The target was the bacterial type II secretion system chaperone protein (Type_III_yscG) from Arsenophonus.

Target sequence: MMAMQIEKLLIELAIIAVEKAYLTEANDIYCWLKQLDKKYLESALLIKILIFLRQEQYQTILELAQHHQQLNLMPFFILSAHQLGLAKQESDFFTKLTINKNEHADLINLTTSLIEITQNN

Starting antibody Fv, numbered sequentially along each chain: VH: EVQLQQSGAELVKPGASVKISCKASGYTSTKYLMNWVKQSRGKSLEWIGYIYAGSGDTNYNQRFKGKATLTVDKSSSTAYIQLNSLTSEDSAVYYCARTLSPPLPQMRYWGQGTSVTVSS VL: DIVMTQTTSSLSASLGDRVTISCRASQDINNHLNWYQQKPDGTVKLLLYYTSILRSGVPSRFSGSGSGTDYSLTISNLEPEDIATYYCQQFYSSPLTFGGGTKLEIK

Structure prediction before any mutation:
Amino acid sequence: MMAMQIEKLLIELAIIAVEKAYLTEANDIYCWLKQLDKKYLESALLIKILIFLRQEQYQTILELAQHHQQLNLMPFFILSAHQLGLAKQESDFFTKLTINKNEHADLINLTTSLIEITQNN
Amino acid sequence: EVQLQQSGAELVKPGASVKISCKASGYTSTKYLMNWVKQSRGKSLEWIGYIYAGSGDTNYNQRFKGKATLTVDKSSSTAYIQLNSLTSEDSAVYYCARTLSPPLPQMRYWGQGTSVTVSS
Amino acid sequence: DIVMTQTTSSLSASLGDRVTISCRASQDINNHLNWYQQKPDGTVKLLLYYTSILRSGVPSRFSGSGSGTDYSLTISNLEPEDIATYYCQQFYSSPLTFGGGTKLEIK
């Protein structure tokens, strides 16, 4: 029998916890995933970013960008720079996606959608 | 649903000035670019310039410097274009068109257009 | 200024056809190209951005391709609502410039 993927279930639970404002619980899962294996680092960072987004802590998200430049995180760094009015940082992060726009079309589209949602609400 | 509502058609004499408004509804941010685009009858679209709503900073097509002045009133969410020293060459439909942010330069939302007719 | 050329100014096609609209830039624009649709009533809408990225809500029968100086918009399975003029627009450098437009009519 294939081993149950407890780590995948914990990631899904953390996302639900953020949605329902159970931020302490989401943070506990972040801490646990961070310690497990380097392959979960990006997922753990995403959970932490979602917590900060829920709390509108955009500057805190940008501080993560100083040490974490994974392309999958760029939409959230771009959004955070946008919300803080940091136009140069916003453009610099966006350039990392557009250099290979065919490979990163989904991330460009996600970025556009995130900014549109925040402007239309 | 972002909506851009432009002021009504203008019939003006050569040498006059006209000011067209573009009022935005359905959003609260000032972190966007408002573009203005000219379309003469049966012709293509010409970019006039944009204004960044947050700072009032402008970027003009060199062809329209001195002809067009872009402004924004943040309190009313209204952008304006003023066209000076009108000639028959200025007869056109003028559109406002909003970009989401400086690095996303696609004109995502468009006003309905304002017809300007300069009488000969 | 970067000149955008749409050689075909008018195109006639039947419902259900596949149509390709060409756009050529006077210099390499590195995929910095958008496509707009202008309906007969004057309404303008963004269809695609960065050459090939479909705006949310635009039907998947619209697609874009190209690189360097040569770009195209493809519309498959033409519908009556596709009667419009289509403009390409570069955003590689200021001033932003549009192609001359290609008017699509359905028989």
């Amino acid at each position: 029998m294939m081993a149950m993927q407890i780590e995948k279930l914990l990631i899904e639970l953390a996302i639900i916890a953020v949605e329902k404002a159970y931020l302490t619980e989401a943070n506990d899962i972040y801490c646990w995933l961070k310690q497990l294996d380097k392959k979960y680092l990006e997922s753990a960072l995403l959970i932490k970013i979602l917590i900060f987004l829920r709390q509108e802590q955009y500057q805190t998200i940008l501080e993560l960008a100083q040490h974490h430049q994974q392309l999958n995180l760029m939409p959230f760094f771009i959004l955070s720079a946008h919300q803080l009015g940091l136009a140069k940082q916003e453009s610099d992060f966006f350039t990392k996606l557009t250099i290979n726009k065919n490979e990163h079309a989904d991330l460009i589209n996600l970025t556009t959608s995130l900014i549109e949602i925040t402007q239309n609400n | 649903e972002v909506q851009l509502q432009q002021s009504g058609a203008e019939l003006v004499k050569p040498g006059a000035s006209v000011k067209i408004s573009c009022k935005a509804s359905g959003y609260t941010s000032t972190k966007y670019l408002m573009n203005w685009v000219k379309q003469s009858r049966g012709k293509s679209l010409e970019w006039i310039g944009y204004i960044y709503a947050g700072s009032g900073d402008t970027n003009y097509n060199q062809r329209f410097k001195g002809k067009a002045t872009l402004t924004v009133d943040k309190s009313s969410s209204t952008a304006y274009i003023q066209l000076n020293s009108l000639t028959s060459e200025d007869s056109a439909v003028y559109y406002c068109a909003r970009t989401l942010s400086p690095p996303l330069p696609q004109m995502r939302y468009w006003g309905q257009g304002t017809s300007v007719t300069v009488s000969s | 200024d970067i000149v955008m050329t749409q050689t075909t100014s008018s195109l006639s096609a039947s419902l259900g056809d596949r149509v390709t609209i060409s756009c050529r830039a006077s210099q390499d624009i590195n995929n910095h190209l958008n496509w707009y649709q202008q309906k007969p009533d004057g309404t303008v809408k963004l269809l695609l951005y960065y050459t090939s990225i479909l705006r949310s809500g635009v039907p998947s029968r619209f697609s874009g391709s190209g690189s360097g100086t040569d770009y195209s918009l493809t519309i498959s399975n033409l519908e009556p609502e596709d009667i419009a003029t289509y403009y390409c627009q570069q955003f590689y450098s200021s001033p932003l410039t549009f192609g001359g437009g290609t008017k699509l009519e359905i028989k």

All structures and outcomes were computed, with a predicted score standing in for an assay in every comparison.

## Variant 1

H:R98Q/H:L100H was a poorer predicted binder than the starting design, which remained the incumbent (H: and L: mark the binder's heavy and light chains; target residues have no prefix). In CDR-H3, H:R98 had hydrogen-bonded to Q119, while H:L100 lay against E116 and bonded to Q119 through its backbone. The variant could not be placed reliably, perhaps because both links to Q119 were disturbed.

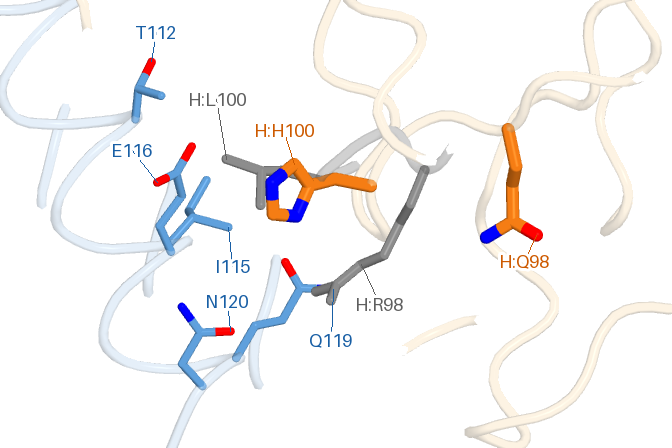
H:R98Q/H:L100H near E116, Q119 and N120, with old side chains gray, new ones orange and target residues blue. Each close-up shows one of several predicted models, with close polar atoms joined by dashes; a bond that most other predictions lack is treated as absent in the text.

## Variant 2

H:S101W/L:S52E was computed to be unfavorable. The serines had formed hydrogen bonds, H:S101 with E90 and L:S52 with K101. No dependable binding mode emerged; tryptophan may have been too bulky beside E90, although its effect was not separated from the glutamate's.

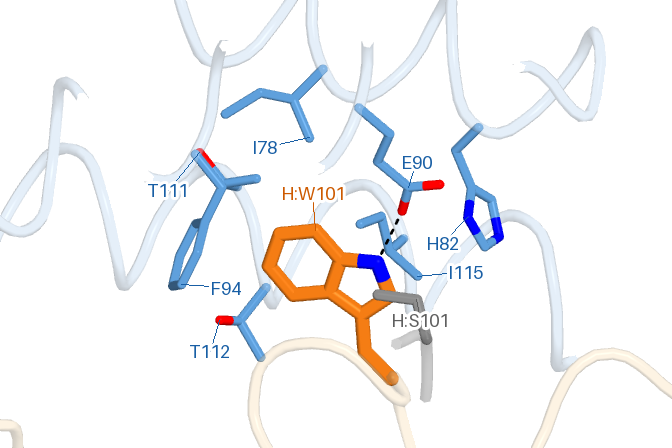
H:S101W with H82, E90, F94 and I115.

## Variant 3

H:L100Y/L:Y49N was inferior by the score. It enlarged the leucine against E116 and shortened the framework tyrosine that had hydrogen-bonded to N109. Crowding at one site or lost reach at the other was plausible, but the new contacts were uncertain.

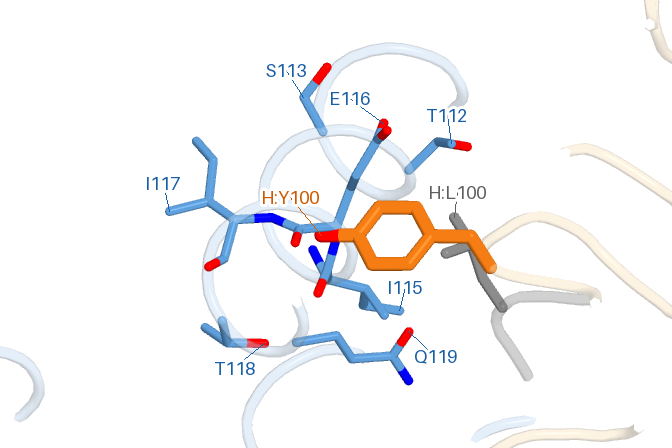
H:L100Y, superimposed on the incumbent's pose, near T112, I115, E116 and Q119.

## Variant 4

H:L104A/L:Y50Q gave a poorer predicted binder. H:L104 in CDR-H3 and L:Y50 in CDR-L2 had both rested on F94, with the tyrosine also meeting T98 and K101. The complex became ill-defined, possibly because the replacements offered F94 less nonpolar surface.

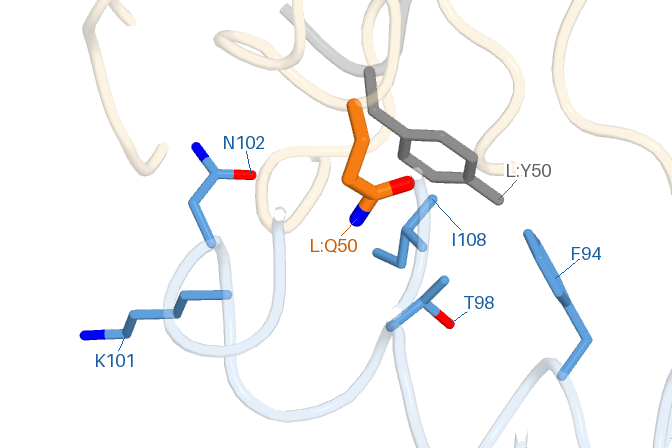
L:Y50Q beside F94, T98, K101 and I108.

## Variant 5

H:L104W/L:Y50N was computed to be unfavorable. The original contacts around F94 again gave way to an uncertain placement. Neither a smaller nor a larger side chain had succeeded at H:104, but both variants also removed L:Y50, whose loss could have explained both results.

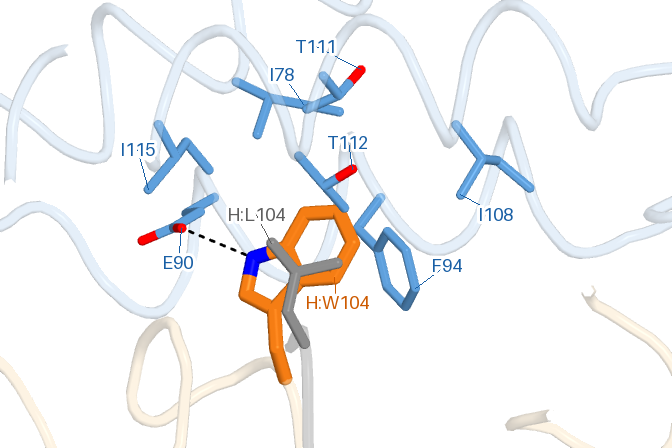
H:L104W among E90, F94, I108, T112 and I115.

## Variant 6

By the score, H:S29N/L:Y49E was inferior to the incumbent. H:S29 in CDR-H1 had only grazed Q119, whereas L:Y49 had bonded to N109. Exchanging that aromatic ring for a charge seemed the likelier cause, though no reliable structure was available to confirm it.

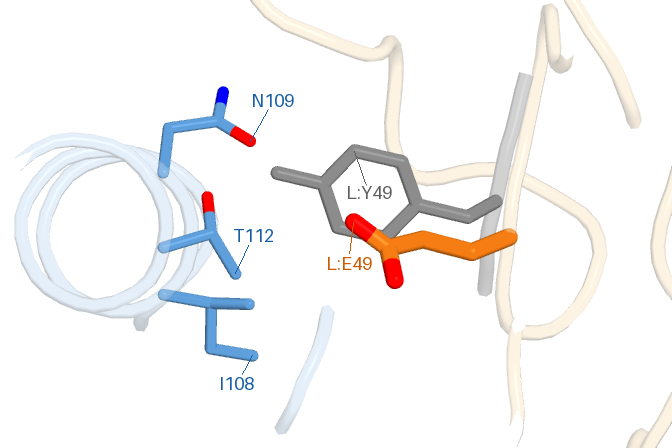
L:Y49E next to I108, N109 and T112.

## Variant 7

H:T99S/H:Q106A was a far better predicted binder and became the incumbent. H:99 made no persistent target contact as either residue, and alanine dropped the marginal contact of H:Q106 with T112. Direct contacts therefore did not explain the gain. Smaller side chains may have let CDR-H3 settle more comfortably against the target.

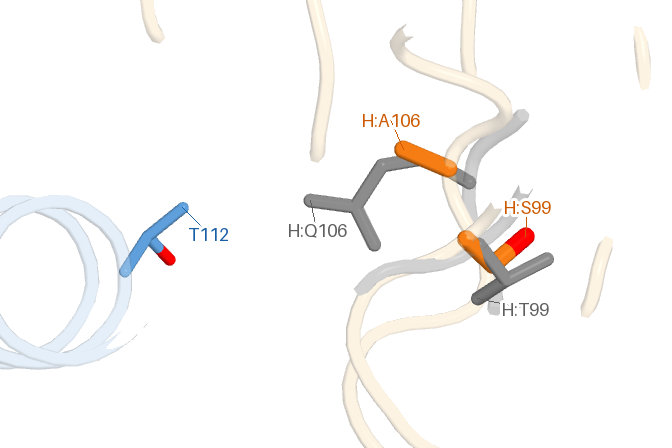
H:T99S/H:Q106A shown with T112.

## Variant 8

H:K31R/L:I53D was computed to be strongly unfavorable. H:K31 in CDR-H1 had lain along H82, Q83 and G85, with a backbone bond to Q119, and L:I53 in CDR-L2 had covered A105, I108 and N109. The variant found no convincing placement. Burying aspartate against that largely nonpolar patch was probably costly, though arginine may have contributed.

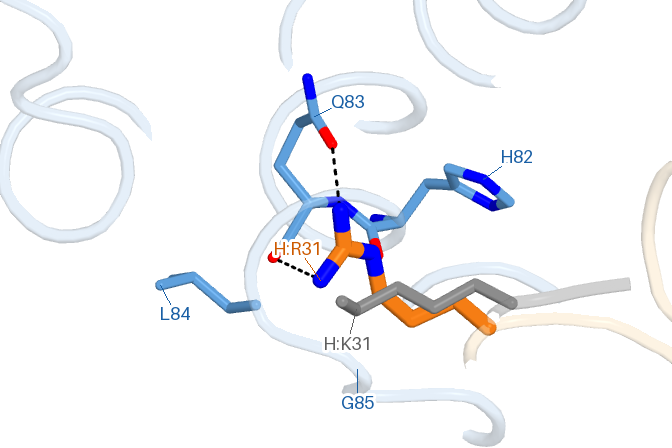
H:K31R alongside H82, Q83, L84 and G85.

## Variant 9

H:P103I/L:Y49W produced a much poorer predicted binder. H:P103 had nestled against E90, S91 and F94, while L:Y49 bonded to N109 and leaned on T112. The new contacts could not be established. Losing proline's constraint on CDR-H3, or tyrosine's hydroxyl, could have been responsible.

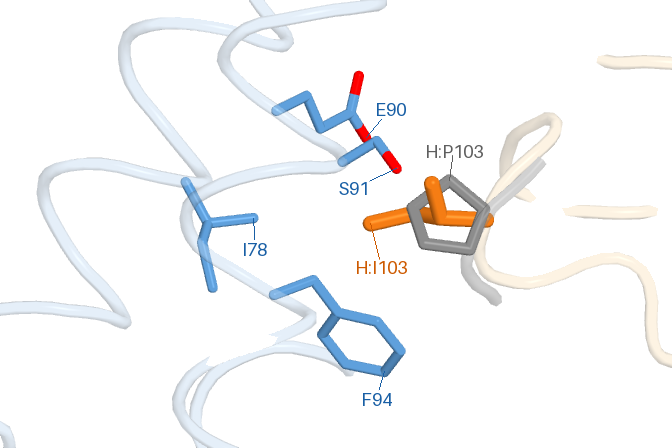
H:P103I facing E90, S91 and F94.

## Variant 10

H:T28Y/L:R55M proved inferior by the score. Neither residue at H:28 engaged the target consistently, and methionine lost the faint contact of L:R55 with E116. Elsewhere, L:Y50 gained contact with K101 and L:I53 lost A105. Removing a positive charge near E116 may have accounted for the decline.

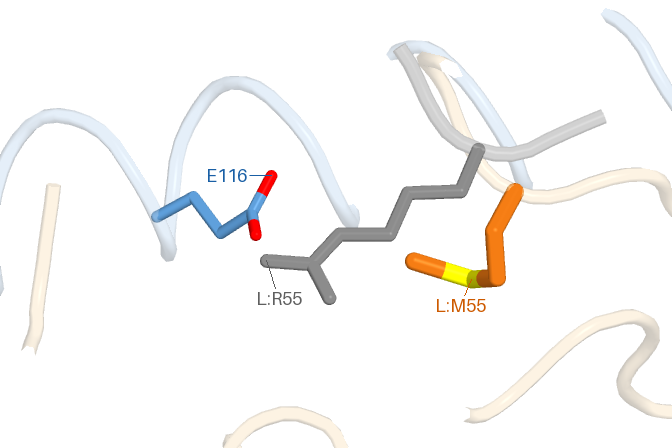
L:R55M in relation to E116.

## Variant 11

H:Y27R/H:G54L was computed to be favorable, and both changes were carried forward. In CDR-H1, H:Y27 had rested on N121, whereas arginine only brushed N121 and Q119. In CDR-H2, leucine reached G85, where glycine had made no lasting contact. H:Y52 also gained A87 and the H:V2 backbone bonded to N120, while H:K31 lost its backbone bond to Q119. The added packing around G85 and A87 plausibly outweighed the losses, but neither change was tested alone.

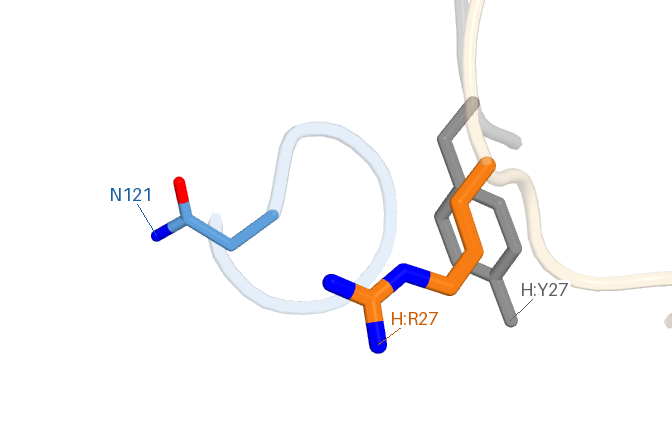
H:Y27R beside N121.

## Variant 12

H:K31Q/H:Y109K was far inferior by the score. Glutamine kept lysine's contact with H82 and its bond to the Q83 backbone, but no longer packed against Q83. H:Y109 in CDR-H3 had both covered and hydrogen-bonded to E116; lysine only skimmed E116 and N120. H:Y52 also lost A87. New contacts (H:V2 with N120, H:L100 with T112, and a salt bridge from L:R55 to E116) did not compensate, suggesting that charge was a poor substitute for the tyrosine's fit.

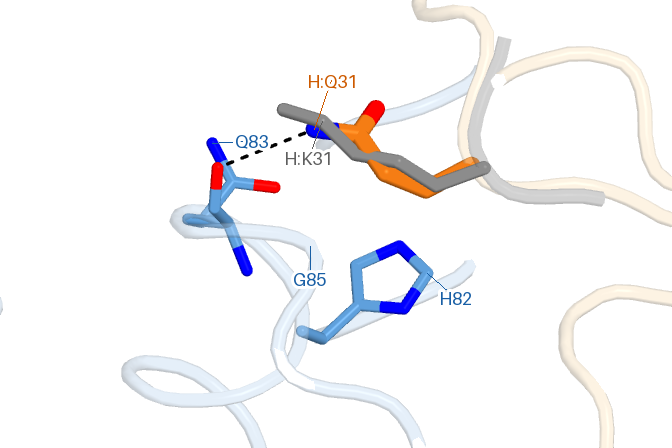
H:K31Q with H82, Q83 and G85.

## Variant 13

H:P105K/H:R108M was a better predicted binder and replaced the incumbent. H:105 had no stable target contact before or after, and H:108 exchanged a salt bridge with E116 for a glancing contact with T112. Meanwhile H:P102 gained A87, H:L104 shifted from T112 to I115, L:Y50 gained I108, and L:Y49 lost a hydrogen bond to T112. The pair may have adjusted CDR-H3 so that added nonpolar packing outweighed the lost polar bonds.

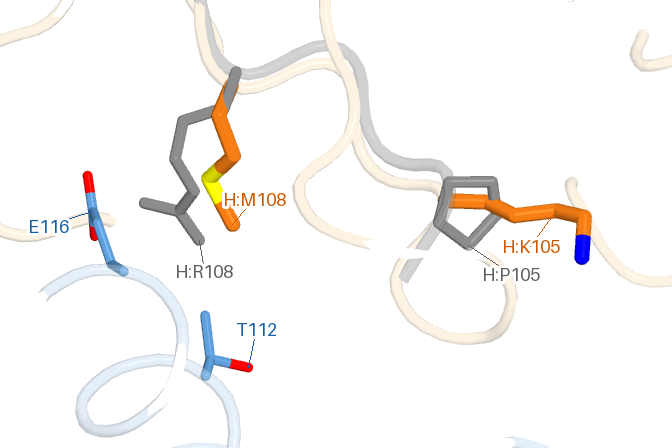
H:P105K/H:R108M near T112 and E116.

## Variant 14

H:L104P/L:Y49H was computed to be highly unfavorable. Proline gave up leucine's contacts with F94 and I115, and histidine stayed on T112 but lost the bond to N109. H:P103 also lost E90. H:K105 moved onto F94 and H:L100 onto I115, apparently without making up for these losses.

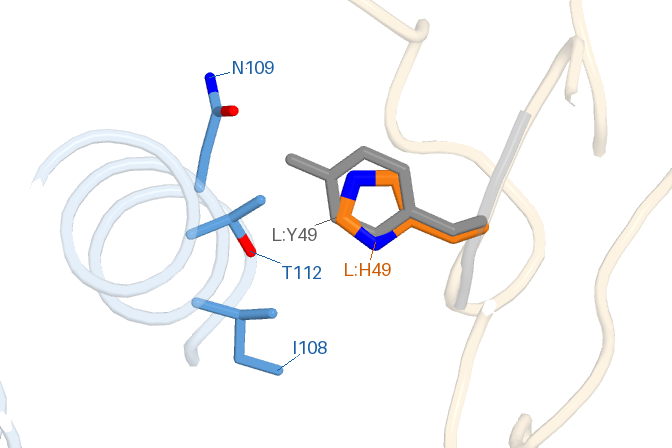
L:Y49H adjacent to I108, N109 and T112.

## Best design and target preferences

Variant 13 was the best overall and a far better predicted binder than the start. It carried H:Y27R/H:G54L/H:T99S/H:P105K/H:Q106A/H:R108M with an unchanged light chain, and its interface was modelled with confidence.

Final sequence: VH: EVQLQQSGAELVKPGASVKISCKASGRTSTKYLMNWVKQSRGKSLEWIGYIYALSGDTNYNQRFKGKATLTVDKSSSTAYIQLNSLTSEDSAVYYCARSLSPPLKAMMYWGQGTSVTVSS VL: DIVMTQTTSSLSASLGDRVTISCRASQDINNHLNWYQQKPDGTVKLLLYYTSILRSGVPSRFSGSGSGTDYSLTISNLEPEDIATYYCQQFYSSPLTFGGGTKLEIK

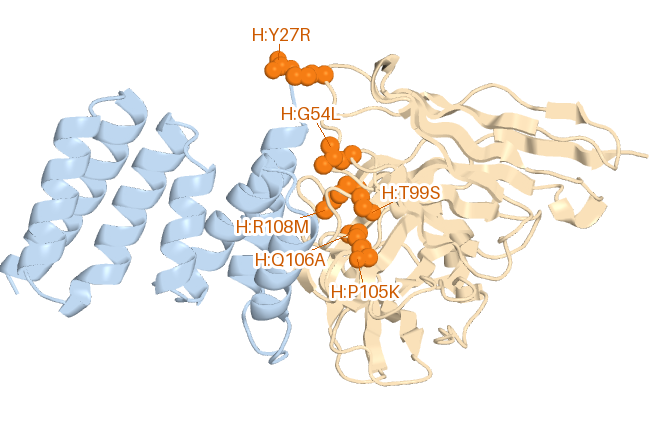
The final complex, with the target pale blue, the binder pale orange and side chains differing from the start as orange spheres.

The predictions favored a nonpolar core: proline at H:103 and leucine at H:104 around F94, leucine at H:100 against E116 and Q119, and tyrosine at L:50 and isoleucine at L:53 over I108. Around it, they favored well-placed polar partners: H:R98 for Q119, a small H:S101 for E90, H:Y109 and L:R55 for E116, H:K31 for the Q83 backbone, and L:Y49 for N109. Gains came with changes outside that core, including smaller residues at H:99 and H:106 and a leucine at H:54 reaching G85, and the H:R108 salt bridge was dispensable.

Because all changes came in pairs, these single-position preferences remained inferences. The predictions argued against bulkier rings at H:100 or H:101, an acid at L:53, disturbing the residues around F94, and replacing the tyrosines at H:109, L:50 or L:49, the last of which fared worse in every variant that altered it.